# Supplementary Note: Single-Residue Variants of a Nanobody Against a Glyoxalase-Related Domain

## Target surface and starting design

The surface covered by the binder was a patch of strands edged by loops, mixing exposed aromatic and aliphatic side chains with several arginines and small polar residues. It belongs to a glyoxalase-related protein domain-containing protein from Paracoccaceae. The binder was a nanobody, a single antibody domain that reaches its target mainly through three loops, CDR1 to CDR3. All structures and all verdicts on binding given here were computed; none was measured in an experiment.

Target sequence: MTALAEAKAQARALRRALADQGRAISHAQALELVARQEGARDWNTLHARLAGAAPPPWSLGQRVSGRYLGQRFTGQLTAMARRGRGHAVTIRLDHPIDTVRFESFSNLRRVLHGVIDGQGLSPRRTSDGAPQLVLRPG

Starting nanobody sequence: EVQLVESGGGLVQPGGSLRLSCAASDYISSFFVMGWYRQAPGKGREFVAAILIDGNTKYADSVKGRFTISRDNSKNTVYLQMNSLRAEDTAVYYCAAARRSRGRFDYWGQGTQVTVSS

A model of the two together, with the target as the first chain:
């Protein structure tokens, strides 16, 4: 869970606790209280501070698209874990892709594994310099 | 240019094992695919095994379960472990490499003879 997600969870918990004591506040009011608790002037300031360390925009089960070894794909993000400065991901493809085109053999893939940075790009490259994996939402 | 040098061939009895090596004069991590082909007398060259840049491996049906392709980037070498050898495995084995994901292999070694005989 990211620091931003933790701050939002804190706001939801605070709102529930106050409601249990008969004091209803809005979600926006709870966010402002959490921001002040964290030493920020307002929620926009805390949000900007925490967004600089925000995780990738992905969530498990999300639709994704991209390229793997030069082949376009669509599919579903089925696993994601922090791996050093990036994230290890597993993608289940809607349709298999063939990552090679040689007369003697093929390499059909239905599940992809890779590591991506915050922009959805793998650090590993093909011989032409392109990322081995490019991942996009949707 | 790029040179591929095979070694490890020889004479072996049926059921025996050999390990072939292919040393490259360029970083093997720069190739999209490296692999092994073989050619028996009077036959065309046939695919044996390949290892792709992402680590995936492919095998001809005739060798699956008996042969294993691997690589060691620190030694700049690709290997073919051949177990449970049979007479029909007798051939000259060639290492091959390509920088692209399609077409033909760009680079070929000179080959190493493997003979499986009683």
């Amino acid at each position: 869970m990211t620091a931003l997600a933790e701050a939002k969870a804190q706001a939801r918990a605070l709102r529930r606790a106050l409601a249990d004591q008969g004091r209803a506040i809005s979600h926006a009011q709870a966010l402002e209280l959490v921001a002040r608790q964290e030493g920020a002037r307002d929620w926009n300031t805390l949000h900007a501070r925490l967004a600089g360390a925000a995780p990738p925009p992905w969530s498990l089960g999300q639709r994704v698209s991209g390229r793997y070894l030069g082949q376009r794909f669509t599919g579903q993000l089925t696993a994601m874990a922090r791996r050093g400065r990036g994230h290890a991901v597993t993608i289940r493809l809607d349709h298999p892709i063939d990552t090679v085109r040689f007369e003697s053999f093929s390499n059909l893939r239905r599940v992809l594994h890779g590591v991506i940075d915050g922009q959805g790009l793998s650090p590993r490259r093909t011989s032409d310099g392109a990322p081995q994996l490019v991942l996009r939402p949707g | 240019e790029v040179q591929l040098v095979e070694s490890g061939g020889g004479l072996v009895q049926p059921g025996g094992s050999l390990r072939l090596s292919c040393a490259a004069s360029d970083y093997i991590s720069s190739f999209f695919v490296m692999g092994w082909y073989r050619q028996a007398p009077g036959k065309g060259r046939e695919f044996v095994a390949a290892i792709l840049i992402d680590g995936n491996t492919k095998y001809a049906d005739s060798v699956k379960g008996r042969f294993t392709i691997s690589r060691d980037n620190s030694k700049n070498t690709v290997y073919l472990q051949m177990n449970s050898l049979r007479a029909e495995d007798t051939a000259v084995y060639y290492c091959a490499a390509a920088r692209r994901s399609r077409g033909r292999f760009d680079y070929w070694g000179q080959g190493t003879q493997v003979t499986v005989s009683s």

Both chains are numbered sequentially, so binder positions do not follow an antibody numbering scheme. In the starting model, binder Phe32 (CDR1) lay against target Leu69, Val100 and Thr126, while binder Val33 met target Phe102. In CDR2, Leu52 contacted target Val100 and Asn107, and Asp54 formed a hydrogen bond to target Tyr68 and a salt bridge with target Arg109. In CDR3, binder Ser101 and Gly103 paired with target Arg101 backbone to backbone. Each variant below was compared with the parent sequence, meaning the best design at that point.

## R104L

The first variant carried R104L, in CDR3, and its predicted affinity was essentially unchanged. The parent sequence remained the starting design. Arg104 had made only slight contact with target Phe102, and Leu104 did no more. A charged side chain was thus exchanged for a greasy one with little effect, probably because this position sat at the margin of the modelled interface.

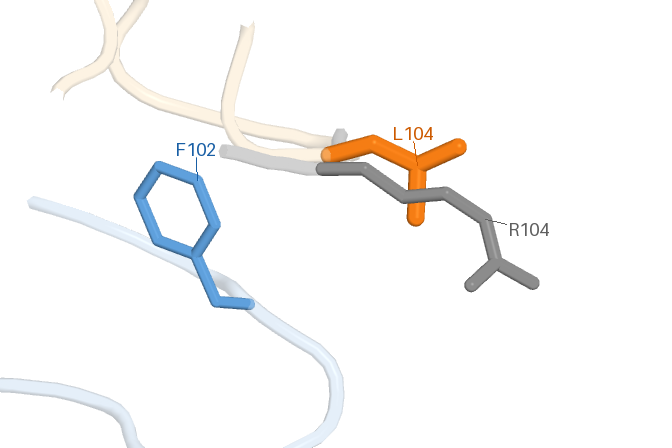
Close-up of R104L, with the old side chain in gray, the new one in orange and target residue Phe102 in blue. The close-ups each come from a single predicted structure, whose polar contacts are dashed; the text goes by what most predictions agree on, which may be fewer bonds.

## I53S

I53S, in CDR2, was far inferior by the score, and the parent sequence was kept. Ile53 had lightly touched target Leu69, Arg125, Thr126 and Gln132. The variant gave no reliable model of the bound state, so its new contacts cannot be described. Serine is smaller and more polar than isoleucine, and the loss of greasy surface near Leu69 may have contributed.

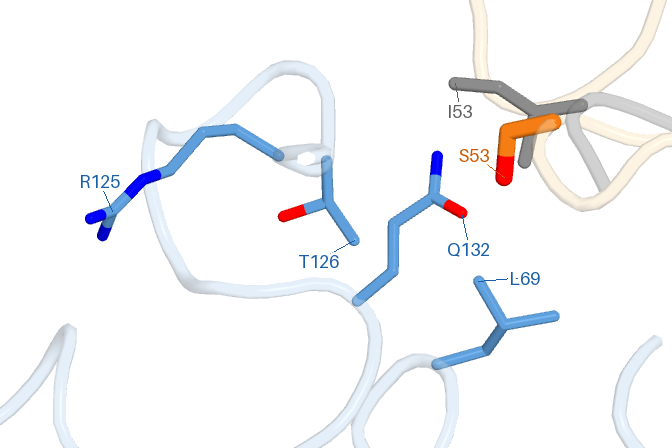
Close-up of I53S with target residues Leu69, Arg125, Thr126 and Gln132.

## F32Y

With F32Y, in CDR1, the variant came out level with the parent sequence in the prediction and was not carried forward. Phe32 had rested on target Leu69, Val100 and Thr126; Tyr32 kept the first and last of these but lost Val100. Elsewhere, binder Lys58 gained a hydrogen bond to target Asn107. Tyrosine preserves the aromatic ring, which plausibly explains why the swap was tolerated.

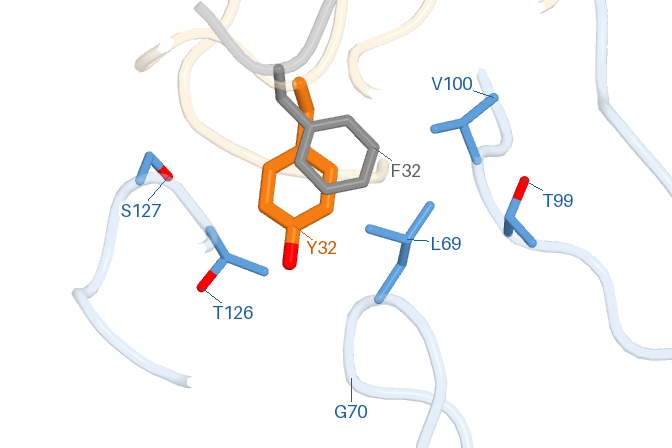
Close-up of F32Y with target residues Leu69, Gly70, Thr99, Val100, Thr126 and Ser127.

## I53R

The swap I53R returned to the CDR2 position already tested as serine, and computed binding again went down by a large margin. The parent sequence stayed in place. As before, no dependable bound model was obtained, so nothing can be said about where Arg53 would settle. Arginine is larger than isoleucine where serine is smaller, but both are polar, which suggests that this spot favored a hydrophobic side chain.

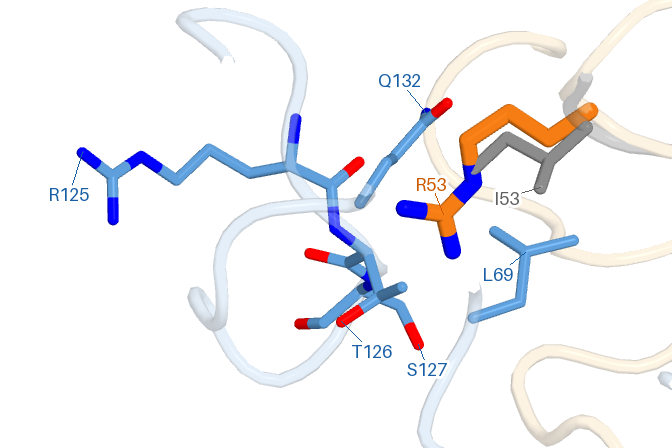
Close-up of I53R, laid onto the earlier design's pose, with target residues Leu69, Arg125, Thr126, Ser127 and Gln132.

## L52I

L52I, in CDR2, raised the predicted affinity, and the variant became the new parent sequence. Ile52 touched the same two target residues as Leu52, Val100 and Asn107, so its own contacts do not explain the gain. Changes appeared nearby: binder Ile53 now lay against target Ser127, binder Ser101 against target Val100, and binder Arg102 hydrogen-bonded to target Gln71. Whether these caused the improvement is unresolved.

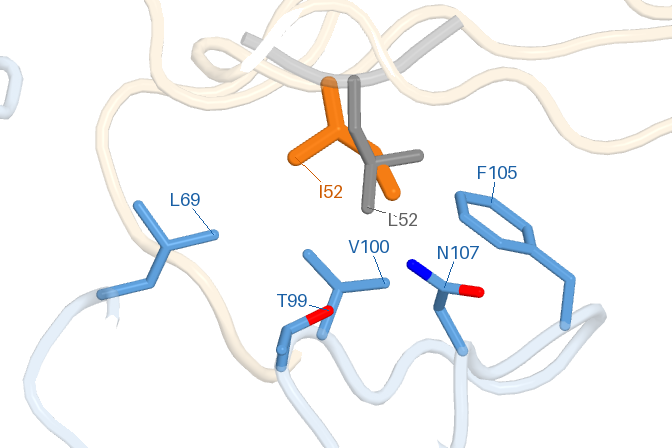
Close-up of L52I with target residues Leu69, Thr99, Val100, Phe105 and Asn107.

## R104K

In R104K, again in CDR3, lysine replaced arginine and the modelled interface neither improved nor deteriorated noticeably. The L52I design remained the parent sequence. Both side chains only grazed target Phe102. Since lysine keeps the positive charge and leucine had removed it, with no clear effect either way, charge at this position appeared to matter little.

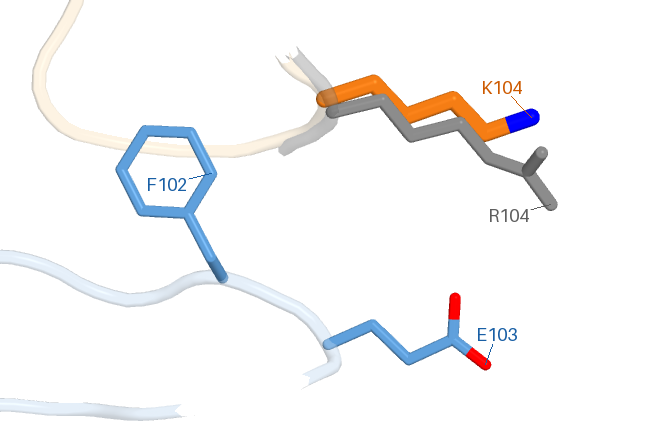
Close-up of R104K with target residues Phe102 and Glu103.

## D54P

The variant D54P, in CDR2, came out behind in the prediction and was set aside. In the parent model, Asp54 hydrogen-bonded to target Tyr68 and lay against target Leu69; Pro54 merely brushed Tyr68. Binder Tyr37 also lost its hydrogen bond to target Ser104, while Val33 and Ile52 each gained a hydrophobic contact. Proline's side chain cannot form the hydrogen bond that aspartate made, a likely part of the cost.

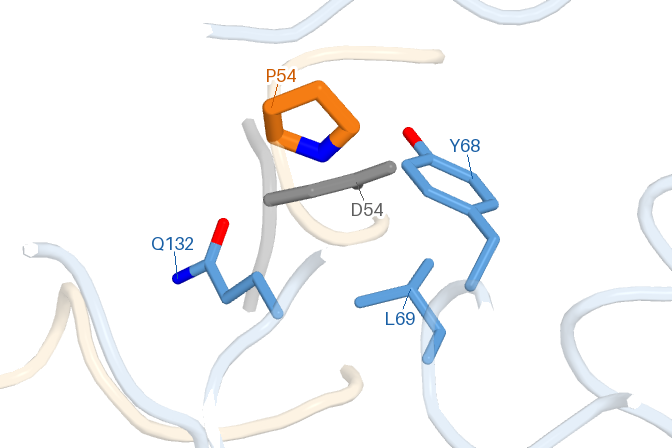
Close-up of D54P with target residues Tyr68, Leu69 and Gln132.

## I53S in the L52I background

I53S was repeated on the new parent sequence and was inferior by the score, though this time not by a large margin. It was not retained. Ile53 had packed against target Thr126 and Ser127. Ser53 lost both contacts, and its backbone instead hydrogen-bonded to target Gln132. Binder Val33 also lost target Phe105. The small serine side chain probably could not replace the surface that isoleucine had buried.

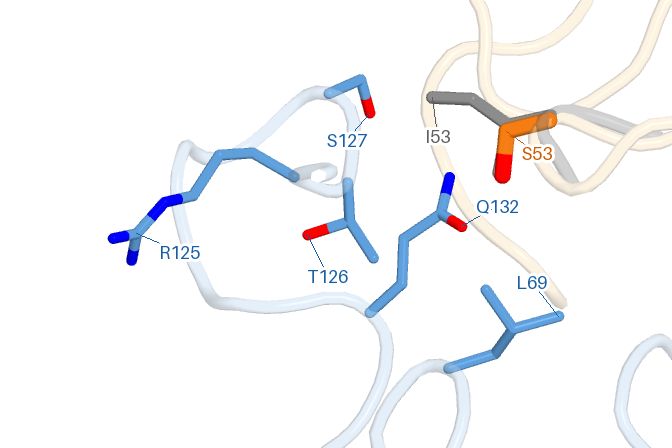
Close-up of I53S in the L52I background with target residues Leu69, Arg125, Thr126, Ser127 and Gln132.

## S101R

S101R, in CDR3, left computed binding about where it was, so the parent sequence was unchanged. The backbone pairing with target Arg101 survived the swap. Ser101 had touched target Val100, whereas Arg101 of the binder lay against target Gln71 and hydrogen-bonded to the backbone of target Asp98. In exchange, binder Arg102 lost its own hydrogen bonds to Gln71 and to that same backbone. The new polar contacts may simply have offset the old ones.

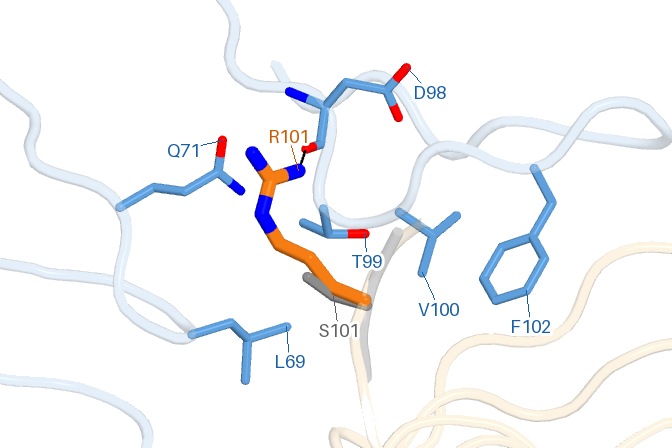
Close-up of S101R with target residues Leu69, Gln71, Asp98, Thr99, Val100 and Phe102.

## D54L

For D54L, the predicted affinity was much lower, and the parent sequence stood. Asp54 had bonded to target Tyr68 and packed on target Leu69. The leucine variant produced no trustworthy bound model, so its contacts are unknown. Leucine is close to aspartate in size but has neither charge nor hydrogen-bonding groups on its side chain, which points to polarity as the feature that was missed.

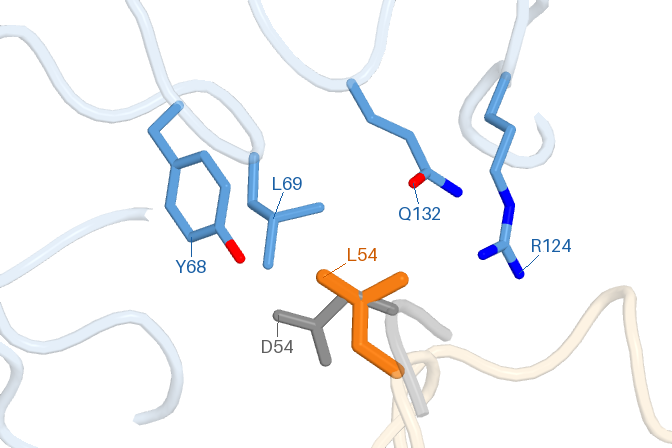
Close-up of D54L with target residues Tyr68, Leu69, Arg124 and Gln132.

## I52P

The swap I52P, in CDR2, made the modelled interface deteriorate, and it was dropped. Pro52 kept target Asn107 but lost target Val100. In CDR1, binder Ser30 gained contacts with target Ser127, yet Phe32 lost Val100 and framework residue Tyr37 lost target Ser104. Proline is rigid and less extended than isoleucine, so it may have filled this hydrophobic site poorly.

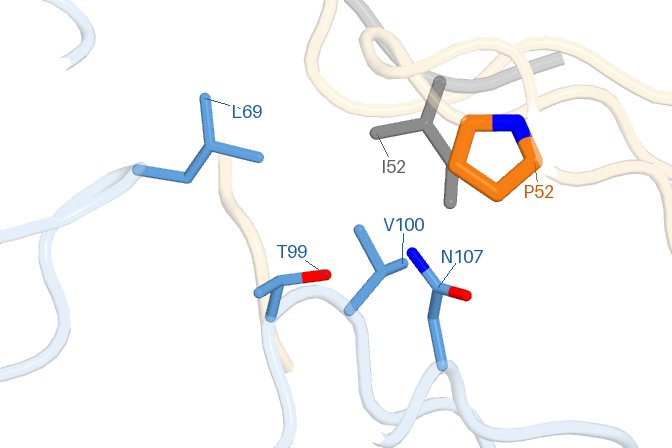
Close-up of I52P with target residues Leu69, Thr99, Val100 and Asn107.

## I52V

I52V, a more conservative swap at the same position, also fell behind the parent sequence in the prediction. The parent was retained. Val52 still met target Val100 but no longer reached target Asn107, and neighboring Ile53 exchanged target Ser127 for Leu69. Valine is one carbon shorter than isoleucine, and that missing reach is a plausible source of the loss.

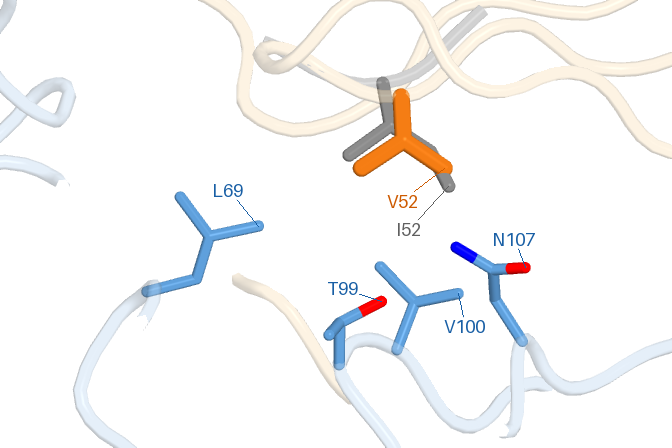
Close-up of I52V with target residues Leu69, Thr99, Val100 and Asn107.

## R102Y

With R102Y, in CDR3, computed binding went down, and the parent sequence was kept. Arg102 had hydrogen-bonded to target Gln71 and to the backbone of target Asp98, despite lying near the like-charged target Arg101. Tyr102 retained only the packing on Arg101. Binder Asp54 and Asn56 gained hydrogen bonds to target Asn107, but these did not compensate. The lost polar contacts apparently outweighed any relief from charge repulsion.

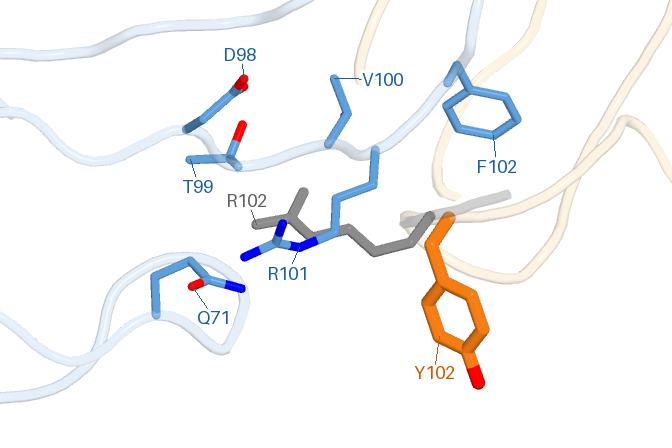
Close-up of R102Y with target residues Gln71, Asp98, Thr99, Val100, Arg101 and Phe102.

## N56F

N56F, in CDR2, was superior by the score and became the new parent sequence, now L52I/N56F relative to the start. Asn56 had made only faint contact with target Tyr68, Asn107 and Arg109. Phe56 packed firmly on Arg109. An aromatic ring offers more surface than asparagine and often sits favorably beside an arginine side chain, which probably accounts for the predicted gain.

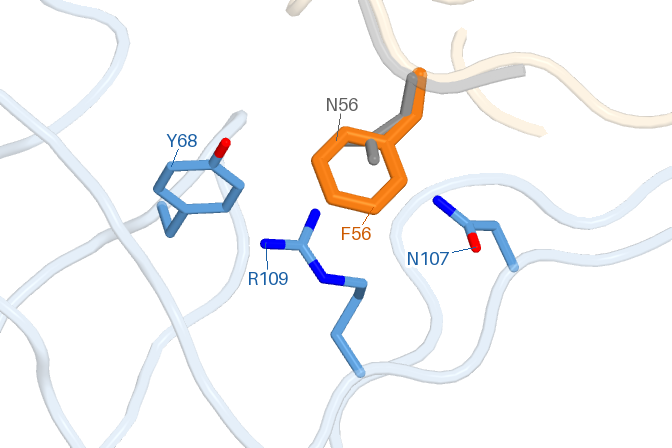
Close-up of N56F with target residues Tyr68, Asn107 and Arg109.

## F32L

The variant F32L, in CDR1, was far inferior in predicted affinity, and the parent sequence was unaffected. Leu32 kept target Leu69 but lost Val100. Tyr32 had also given up Val100 without a clear penalty, so that contact alone cannot explain the drop. Binder Ile53 also lost target Thr126 and Ser127. Leucine lacks the aromatic ring shared by phenylalanine and tyrosine, and this is the likelier reason.

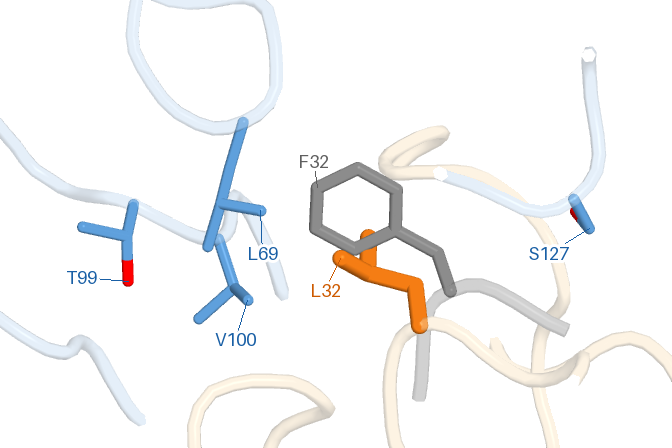
Close-up of F32L with target residues Leu69, Thr99, Val100 and Ser127.

## D54G

D54G, in CDR2, caused a large predicted loss and was rejected. In this parent model, Asp54 combined a hydrogen bond to target Tyr68, packing on Tyr68 and Leu69, and a salt bridge with target Arg109. Gly54 held no steady contact with the target, and binder Tyr37 again lost target Ser104. Glycine has no side chain with which to supply the missing charge or hydrogen bond.

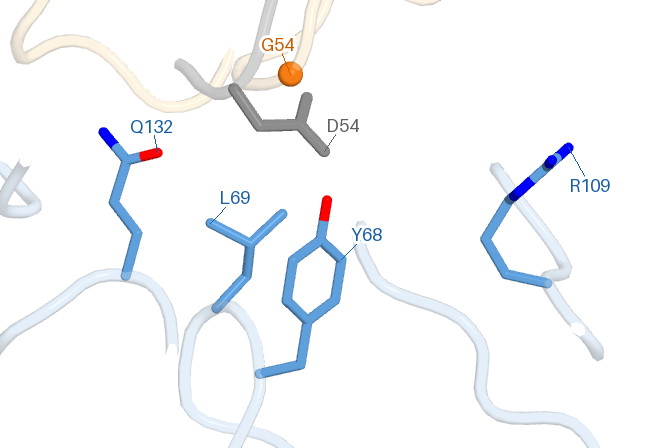
Close-up of D54G with target residues Tyr68, Leu69, Arg109 and Gln132.

## V33F

V33F, in CDR1, yielded a lower predicted affinity, and the parent sequence was retained. Phe33 touched the same target residues as Val33, Phe102 and Phe105. The differences lay around it: binder Tyr37 and Phe47 lost their packing on target Ser104, and Ile52 lost target Asn107. The bulkier ring may have displaced these neighbors.

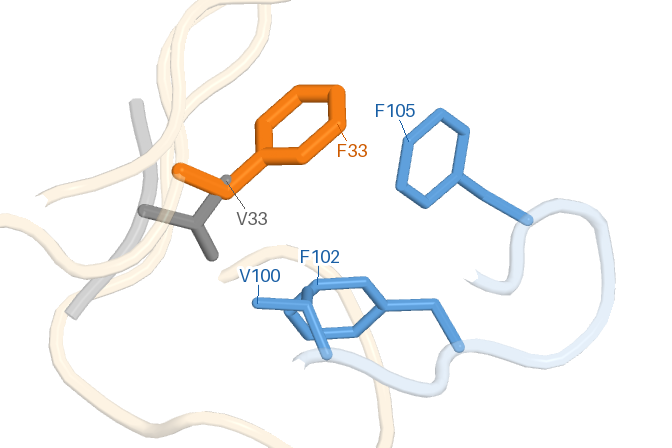
Close-up of V33F with target residues Val100, Phe102 and Phe105.

## Final design

The overall best design was L52I/N56F, which was far superior to the starting design by the score. Confidence in its modelled interface was moderate.

Final nanobody sequence: EVQLVESGGGLVQPGGSLRLSCAASDYISSFFVMGWYRQAPGKGREFVAAIIIDGFTKYADSVKGRFTISRDNSKNTVYLQMNSLRAEDTAVYYCAAARRSRGRFDYWGQGTQVTVSS

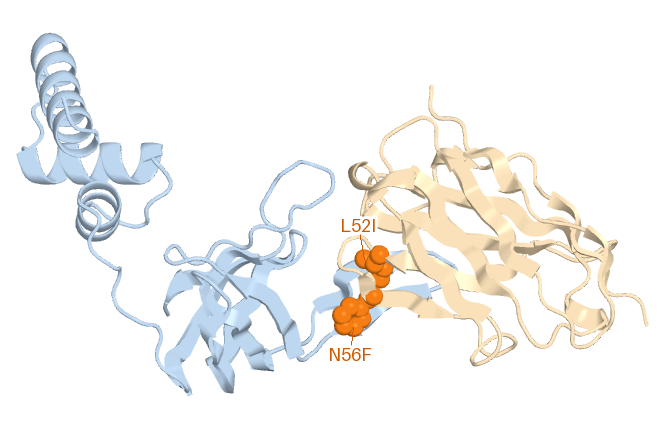
The whole final complex, with the target in pale blue, the binder in pale orange and the side chains that differ from the start as orange spheres.

## What this target wants from a binder

The predictions favored a binder that met the target's hydrophobic strand surface with well-fitted greasy side chains and its polar rim with a few specific charged or polar ones. Position 54 called for aspartate, facing target Tyr68 and Arg109: proline, leucine and glycine all lost. Position 52 favored isoleucine over leucine, valine and proline, beside target Val100 and Asn107. Position 53 favored isoleucine, with serine and arginine both predicted to weaken binding.

In CDR1, position 32 needed an aromatic ring; tyrosine matched phenylalanine, but leucine did not. At position 33, compact valine was preferred to phenylalanine. At position 56, phenylalanine against target Arg109 outperformed asparagine, although no other aromatic residue was tried. Arginine at position 102 was preferred to tyrosine, the only alternative tested. Positions 101 and 104 tolerated the swaps tried, so they offered little leverage.

Binder Tyr37, Phe47, Lys58 and Phe105 also contacted the target in the final model, but they were never varied, and their importance remains untested. The predictions therefore advised against removing the charge at 54, placing polar side chains at 53, trimming 52 or losing the ring at 32.